# An antibody Fv against a Turicibacter DUF2922 protein, one round at a time

Let's begin with the starting design, an antibody Fv modelled against a DUF2922 domain-containing protein from Turicibacter. It sat with its heavy-chain loops across the target's strands and a neighbouring helix, while the light chain made little contact.

Here is the target: MEETYTLTCKFKDTENKTRSIEINNPTEDLSDDKILDFMNYVIDSEVLVLNELQPDLKYASIAGACLTTKRVEEITLV

And here is the starting design: VH: QVQLVQSGAEVKKPGASVKVSCKASGYNSKYFDMHWVRQAPGQGLEWMGYINMKKGIAKYNEKFKGKATMTSDTSASTAYMELSSLRSDDTAVYYCARPGFGFDEGLAYWGQGTTVTVSS VL: DIVMTQSPSTLSASVGDRVTITCKASQSISNDLAWYQQKPGKAPKLLISDASSLASGVPSRFSGSGSGTEFTLTISSLQPDDFATYFCQQDYSGLWTFGQGTKLEIK

Predicted complex (target, then binder):
């Protein structure tokens, strides 16, 4: 049995369009507060570039977050 | 519990201005944009724009540029929308609304609405 | 502007009926569509986000489907509490727009 996790963090950019950051298999215990802190850091720090050709295009506000769990089980025949 | 409480109903004459407030509670207001939506009597919903509560920067539906001015006061967890040079067709209910978080994406939280009536 | 067109404008149905309301976008909006319910004198209430994701506390008789340009809201077994006006709304573009509304009348 194999489980994988993807955290998707959704933002609105400075043009009010939805942008996502995906984090595969986050390795720490996640709480809503930790996710919120990360997302606010992305907005406040401006360290992540959406498009190098559009430097004024930035992550501007929170749109949502979800954790997706994928579970794969092999069916053993015999 | 997230709650948005708007200021009371207003009756104004043409040419006047009105400032509607929307006080947020139950969350840290700087993390979420505040949207404004109007509904004229017997009509549908019309998106007016939003304000980034932390930065105080607003984006407007072009239809309302020059009519509406959105501001924020994060220390009071309050958003404001001022309507200038009022005309009778500005008569409407004005709502503030906040996006959801997680599974409640979209405008998940709404104020009770503020009725603005413009009449001679 | 992305124009959102709802059909029908008014729908009459009986308790227990299955009803479907359609929303068409003037261009593809992926699945960036929400549905709202509004009762007279009340603020709108979010029902569905991202075309098919049911909001918290919304009864399971409500469901949404569609992508691209055509979307549906379905009520599987109409209840008296479902008398309301329903709006779709796109958040795909930087300029959000609502459909004109569908008034659901319970016969």
């Amino acid at each position: 049995m194999e489980e994988t996790y993807t955290l998707t963090c959704k933002f609105k950019d400075t043009e009010n369009k939805t942008r996502s950051i995906e984090i595969n298999n986050p390795t720490e215990d996640l709480s809503d507060d930790k996710i919120l802190d990360f997302m606010n850091y992305v907005i406040d720090s401006e360290v992540l570039v959406l498009n190098e050709l559009q430097p004024d295009l930035k992550y501007a506000s929170i749109a949502g977050a979800c954790l997706t769990t994928k579970r794969v089980e092999e069916i053993t025949l015999v | 519990q997230v709650q948005l409480v708007q200021s009371g109903a207003e009756v104004k004459k043409p040419g006047a201005s009105v400032k509607v407030s929307c006080k947020a509670s139950g969350y840290n207001s700087k993390y979420f944009d505040m949207h404004w939506v109007r509904q004229a009597p017997g009509q549908g919903l019309e998106w007016m724009g939003y304000i980034n509560m932390k930065k105080g920067i607003a984006k407007y539906n072009e239809k309302f540029k020059g009519k509406a001015t959105m501001t924020s006061d994060t220390s009071a967890s309050t958003a404001y929308m001022e309507l200038s040079s009022l005309r009778s067709d500005d008569t409407a209910v004005y709502y503030c609304a906040r996006p959801g978080f997680g599974f409640d994406e979209g405008l998940a939280y709404w104020g009770q609405g503020t009725t603005v009536t413009v009449s001679s | 502007d992305i124009v959102m067109t709802q059909s029908p404008s008014t729908l009459s149905a009986s308790v227990g009926d299955r009803v479907t309301i359609t929303c068409k976008a003037s261009q593809s909006i992926s699945n960036d569509l929400a549905w709202y319910q509004q009762k007279p004198g009340k603020a709108p209430k979010l029902l569905i986000s991202d075309a098919s994701s049911l909001a918290s506390g919304v009864p399971s008789r409500f469901s949404g489907s569609g992508s691209g340009t055509e979307f549906t809201l379905t009520i599987s077994s109409l209840q008296p509490d479902d008398f309301a006006t329903y709006f779709c709304q796109q958040d795909y573009s930087g300029l959000w727009t609502f459909g004109q509304g569908t008034k659901l009348e319970i016969k």

The structures and binding effects I'll describe may be plausible, but all were computed and none measured. I'll mark binder residues HC for heavy chain or LC for light chain, so any residue without a prefix is the target's. Numbering runs sequentially along each chain.

In CDR-H1, HC Tyr31 lay against Leu36, Asn40 and Ile62, HC Phe32 also met Ile62, and HC Asp33 hydrogen-bonded to Ser61. In CDR-H2, HC Tyr50 rested on Asn16, HC Asn52 bonded to the Ala60 backbone, and HC Lys54 and HC Lys55 formed salt bridges with Asp44 and Glu46, respectively. In CDR-H3, HC Phe101 covered Ile62, Gly64 and Ala65, and HC Glu105 paired with Lys10. LC Gly94 offered a backbone hydrogen bond to Asn16.

## Round 1: HC p.Asn28Gly

HC p.Asn28Gly was expected to leave binding about as it was. This CDR-H1 asparagine had no steady partner, and glycine only grazed Leu36. HC Tyr27 gained packing against Leu36, and HC Phe101 against Ile35 and Met39, without apparent benefit. The starting design stayed.

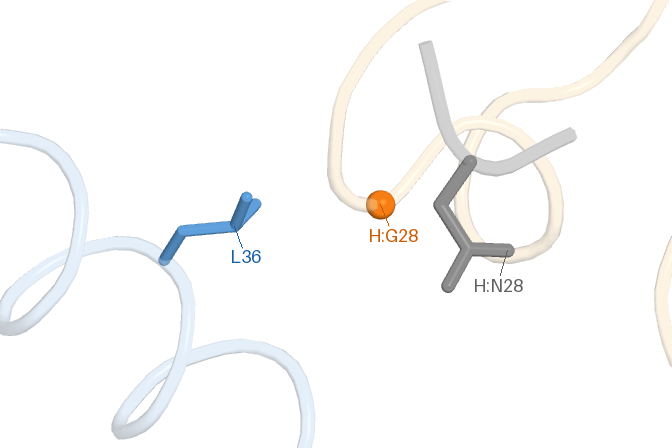
HC p.Asn28Gly beside Leu36, with the old side chain in gray, the new one in orange and target residues in blue. Dashes in these pictures mark polar contacts in a single prediction; a bond that most other predictions lack is treated as absent in the text.

## Round 2: HC p.Lys55Arg

HC p.Lys55Arg was worth a look, because it improved predicted binding. Arginine kept this CDR-H2 position's salt bridge with Glu46 and added packing against Thr14. Its broad, flat guanidinium group probably served both partners better than lysine's small amine. This became the best design so far.

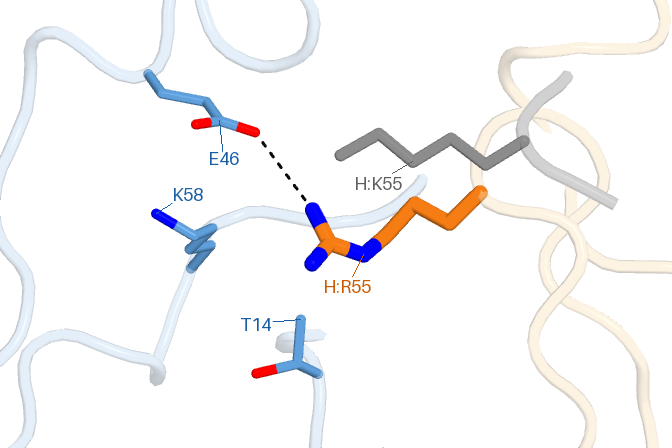
HC p.Lys55Arg with target Thr14, Glu46 and Lys58.

## Round 3: HC p.Pro99Ile

With HC p.Pro99Ile, the binder's modelled hold on the target tightened. Proline, at the base of CDR-H3, had made no lasting contact, whereas isoleucine reached Ala63 on a target strand. HC Phe103 also settled against Thr8 and Lys10, while HC Glu105 lost its salt bridge to Lys10. The added nonpolar packing presumably outweighed that loss, and the substitution was carried forward.

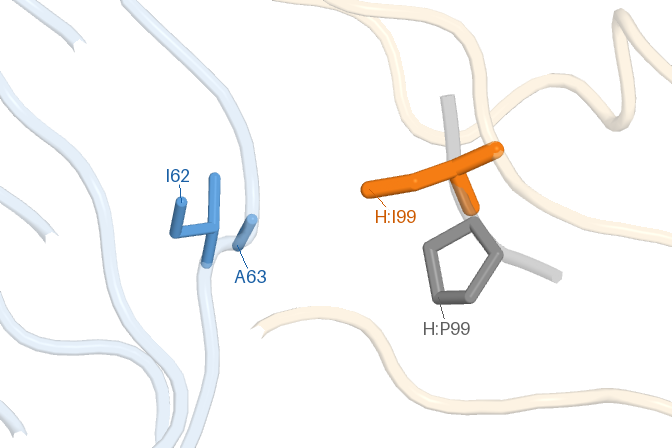
HC p.Pro99Ile with target Ile62 and Ala63.

## Round 4: HC p.Asn28Gly

On this newer background, HC p.Asn28Gly was expected to weaken binding. Glycine brushed Leu36 and Asn40 where asparagine had held nothing steadily, and HC Tyr27 gained a hydrogen bond to Asp37. But HC Lys30 lost a salt bridge with Asp44, and HC Lys54 a bond to the Ile43 backbone. Perhaps glycine's flexibility let the loop shift at its neighbours' expense. It was not kept.

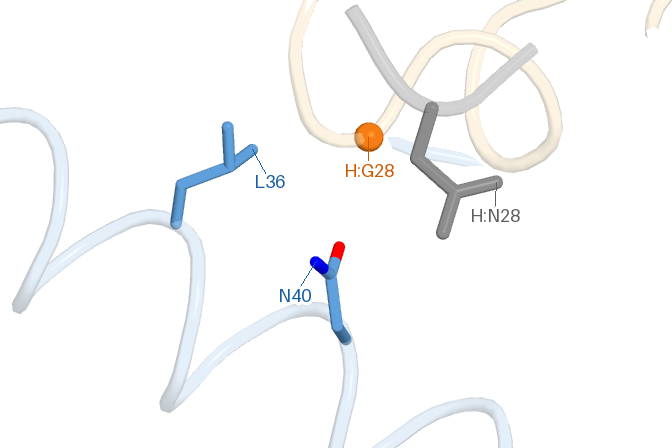
HC p.Asn28Gly with target Leu36 and Asn40.

## Round 5: HC p.Lys59Asp

HC p.Lys59Asp deserved a look, because reversing this CDR-H2 charge hardly moved predicted binding. Lysine had skimmed Asn16, and aspartate hydrogen-bonded to it. Such a bond may do little more than replace one to water. Lysine stayed.

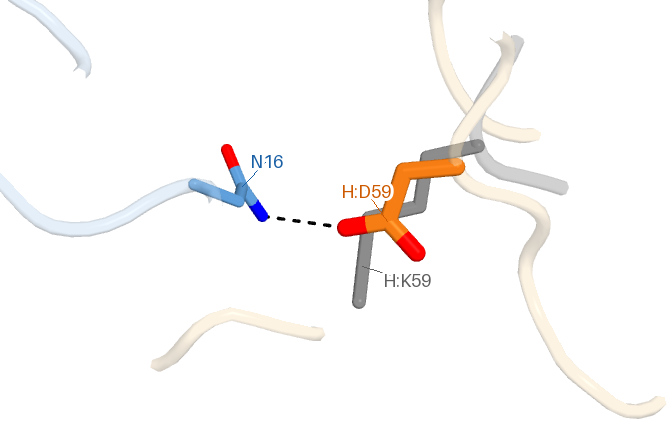
HC p.Lys59Asp with target Asn16.

## Round 6: HC p.Lys54Asn, p.Arg55Tyr and p.Gly102Ser

With HC p.Lys54Asn, p.Arg55Tyr and p.Gly102Ser together, the computed hold tightened. HC Asn54 gave up lysine's links to Ile43 and Asp44. HC Tyr55 still met Thr14, exchanged the Glu46 salt bridge for a hydrogen bond, and spread onto Lys58 and Ala60. HC Ser102, like glycine before it, made only glancing contact.

Nearby, HC Asn52 closed onto Ala60, HC Ile57 onto Thr14 and HC Lys59 onto Asn16, although HC Phe103 left Thr8 and Lys10. The ring plausibly helped seat CDR-H2, but this round could not separate the substitutions. All three entered the best design so far.

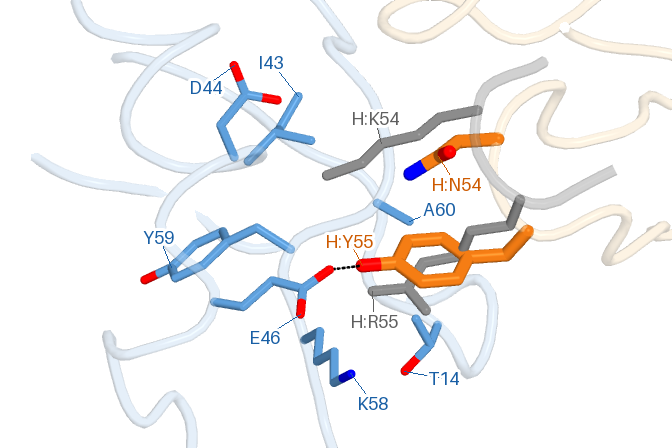
HC p.Arg55Tyr and p.Lys54Asn with target residues including Thr14, Asp44, Glu46, Lys58 and Ala60.

## Round 7: HC p.Phe32Ile

HC p.Phe32Ile was expected to weaken binding greatly. Phenylalanine had spanned Leu36 on the helix and Ile62 on a strand, while isoleucine reached only Ile62. HC Tyr55 also slipped off Lys58. Being hydrophobic was apparently not enough without the ring's reach, and phenylalanine remained.

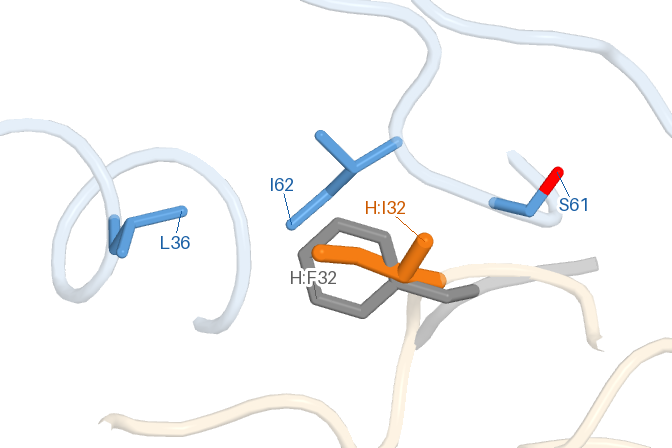
HC p.Phe32Ile with target Leu36, Ser61 and Ile62.

## Round 8: HC p.Ser102Asn

HC p.Ser102Asn was worth noting, because it left predicted binding much the same. Serine had brushed Asp32 and Ala65, and asparagine brushed Gly64 and Ala65. Neither small polar side chain found a firm partner, and serine stayed.

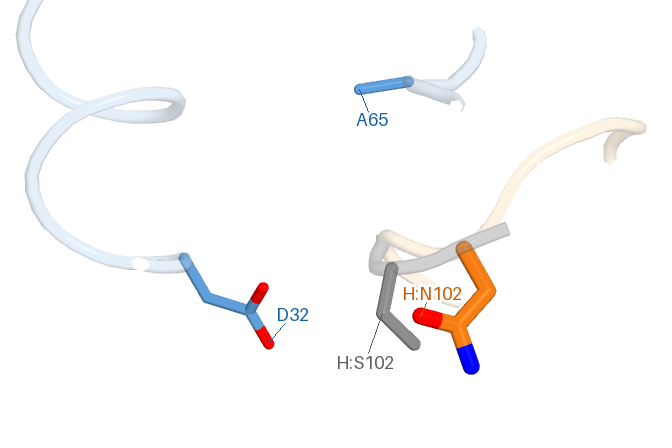
HC p.Ser102Asn with target Asp32 and Ala65.

## Round 9: HC p.Asp33Glu, p.Tyr50Met and p.Tyr55Asp

With HC p.Asp33Glu, p.Tyr50Met and p.Tyr55Asp, the modelled hold loosened sharply. HC Glu33 kept the hydrogen bond to Ser61 and added packing there, and HC Met50 still met Asn16. HC Asp55, however, lost all of tyrosine's contacts, and the packing of HC Asn52 on Ala60 and HC Ile57 on Thr14 went too.

A short acid near Glu46 was the likeliest culprit, though the other substitutions may have contributed. None was kept.

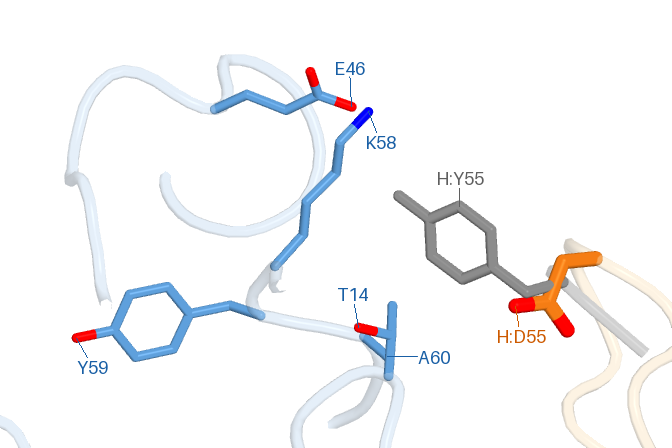
HC p.Tyr55Asp with target Thr14, Glu46, Lys58, Tyr59 and Ala60.

## Round 10: HC p.Glu105Ala

HC p.Glu105Ala was expected to make little difference to binding. By now this CDR-H3 glutamate only grazed Ala63, and alanine made no steady contact, so there was seemingly little to lose. The best design so far stood.

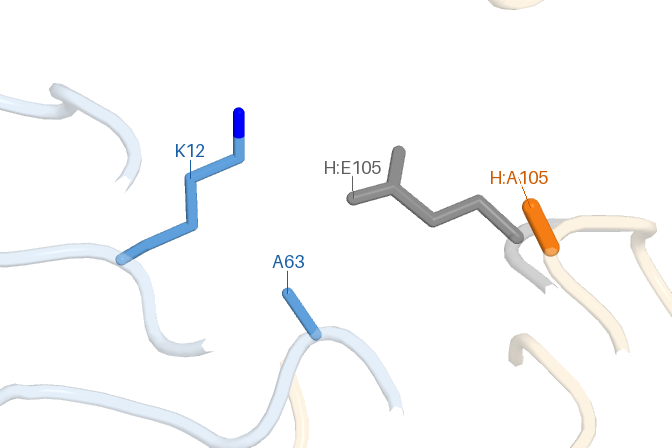
HC p.Glu105Ala with target Lys12 and Ala63.

## Round 11: HC p.Tyr55Val

HC p.Tyr55Val merited a look, because it impaired predicted binding. Of tyrosine's partners, valine retained only a faint touch on Thr14. HC Ile57 came off Thr14, and HC Asn52 lost both its packing and its hydrogen bond at Ala60, though HC Asn54 picked up a bond to that backbone. Valine was probably too small to keep the loop seated, and it was dropped.

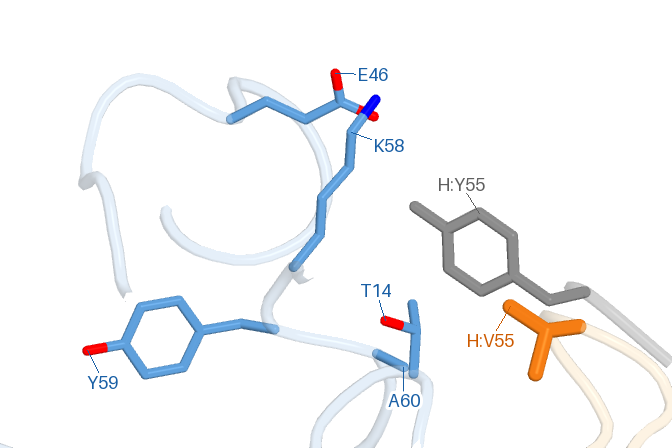
HC p.Tyr55Val with target Thr14, Glu46, Lys58, Tyr59 and Ala60.

## Round 12: HC p.Tyr55Phe

With HC p.Tyr55Phe, the predicted hold was essentially unchanged. Removing the hydroxyl removed the hydrogen bond to Glu46, but the ring still lay against Thr14, Lys58 and Ala60. That suggested the ring did most of the work. Tyrosine stayed.

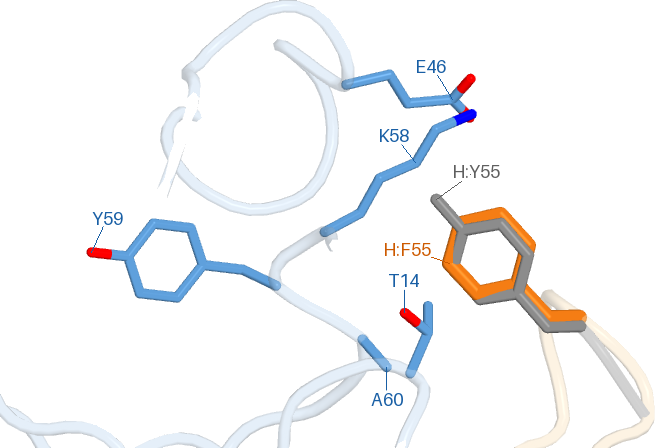
HC p.Tyr55Phe with target Thr14, Glu46, Lys58, Tyr59 and Ala60.

## Round 13: HC p.Asp33Asn and p.Tyr55Gln

HC p.Asp33Asn and p.Tyr55Gln together were expected to weaken binding. HC Asn33 preserved the bond to Ser61, but HC Gln55 merely skimmed Thr14 and Ala60, and HC Asn52 and HC Ile57 again lost their packing. That pointed to the missing ring, without excluding a cost from the missing charge. Neither substitution went forward.

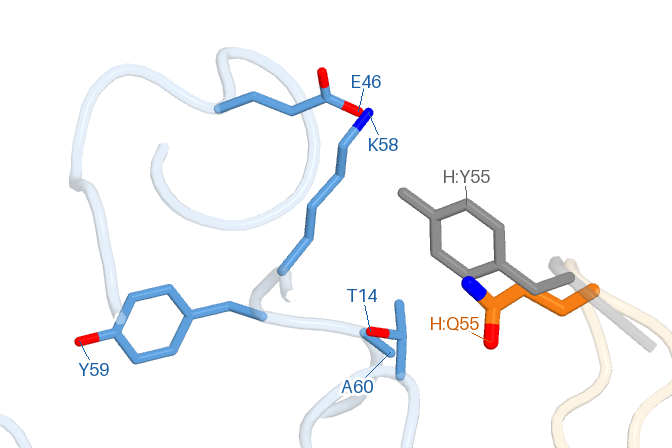
HC p.Tyr55Gln with target Thr14, Glu46, Lys58, Tyr59 and Ala60.

## Round 14: HC p.Asn54Lys and p.Ser102His

HC p.Asn54Lys and p.Ser102His were worth a look, because together they improved computed binding. Where asparagine had lacked a steady partner, the restored HC Lys54 bonded to the Ile43 backbone and formed a salt bridge, this time with Glu46. HC His102 turned serine's light touch on Asp32 into a hydrogen bond.

Both brought a longer donor to an acidic residue, so either or both could have been responsible. The pair joined the best design so far.

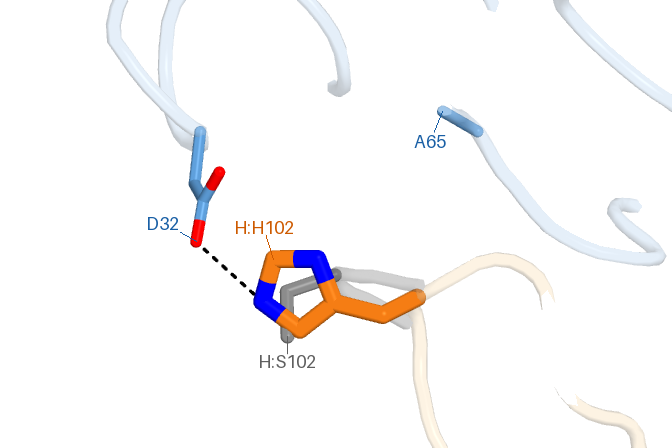
HC p.Ser102His with target Asp32 and Ala65.

## Round 15: HC p.Tyr31Asn

With HC p.Tyr31Asn, the modelled hold stayed about the same. Tyrosine had covered Asn40, Ile43, Asp44 and Ile62. Asparagine packed only against Ile43, but kept the hydrogen bond to Asp44 and the backbone pairing with Ile62, and added a bond to Asn40. HC Asn28 also met Asn40, and HC Lys54 leaned on Ile43. These gains may have offset the lost ring. Tyrosine was retained.

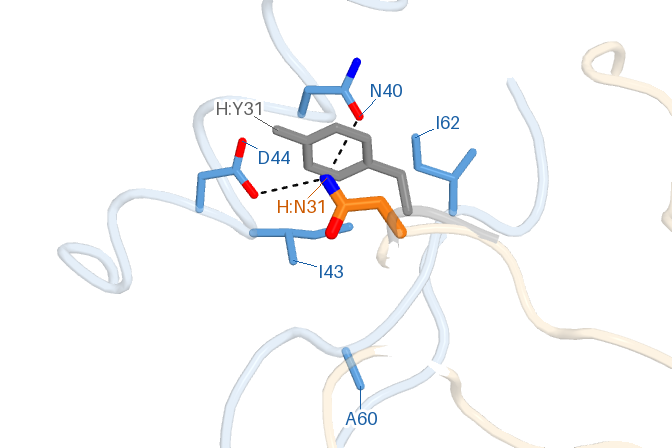
HC p.Tyr31Asn with target Asn40, Ile43, Asp44, Ala60 and Ile62.

## Round 16: HC p.Asn28Gly and p.Asn52Ala

HC p.Asn28Gly and p.Asn52Ala were expected to weaken binding. HC Gly28 gained only a graze of Asn40, while HC Ala52 gave up asparagine's hydrogen bond and packing at Ala60. HC Tyr27 engaged Leu36 and Asp37, but HC Lys30 lost Asp44, and HC Lys54 lost Ile43 and Glu46. The lysine losses echoed round 4, so the alanine could not be blamed alone. Neither was kept.

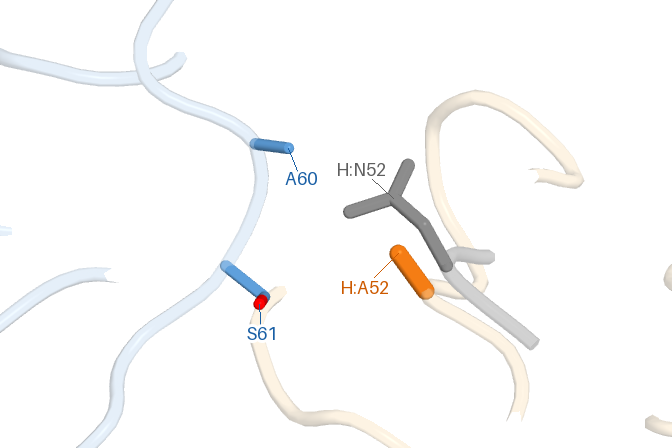
HC p.Asn52Ala with target Ala60 and Ser61.

## The resulting design and what this target wants

The best design overall came from round 14: VH: QVQLVQSGAEVKKPGASVKVSCKASGYNSKYFDMHWVRQAPGQGLEWMGYINMKYGIAKYNEKFKGKATMTSDTSASTAYMELSSLRSDDTAVYYCARIGFHFDEGLAYWGQGTTVTVSS VL: DIVMTQSPSTLSASVGDRVTITCKASQSISNDLAWYQQKPGKAPKLLISDASSLASGVPSRFSGSGSGTEFTLTISSLQPDDFATYFCQQDYSGLWTFGQGTKLEIK

It differed from the start by HC p.Lys55Tyr, p.Pro99Ile and p.Gly102His. Its predicted binding was far better, although the modelled interface was only moderately confident.

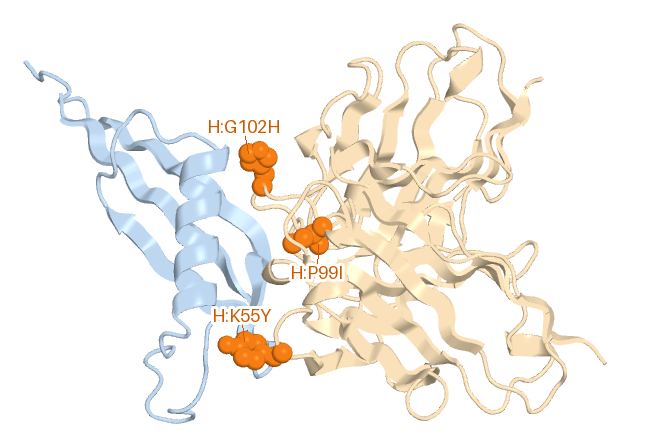
The whole final complex, with the target in pale blue, the binder in pale orange and side chains that differ from the start as orange spheres.

So what should you take away? The predictions favored aromatic rings at HC 32, spanning Leu36 and Ile62, and at HC 55, against Thr14 and Ala60, where tyrosine and phenylalanine did about equally well. They also favored nonpolar isoleucine at HC 99 against Ala63. HC Phe101 and HC Phe103 supplied further packing, though neither was varied.

Around that core, they favored lysine at HC 54 together with histidine at HC 102, facing Glu46 and Asp32. HC Lys30 met Asp44, HC Asp33 met Ser61, and HC Asn52 held the Ala60 backbone. HC 31, 59 and 105 tolerated the substitutions tried.

The predictions argued against shrinking HC Phe32, against replacing the ring at HC 55 with a smaller or acidic side chain, and against glycine at HC 28 once the surrounding lysine contacts had formed.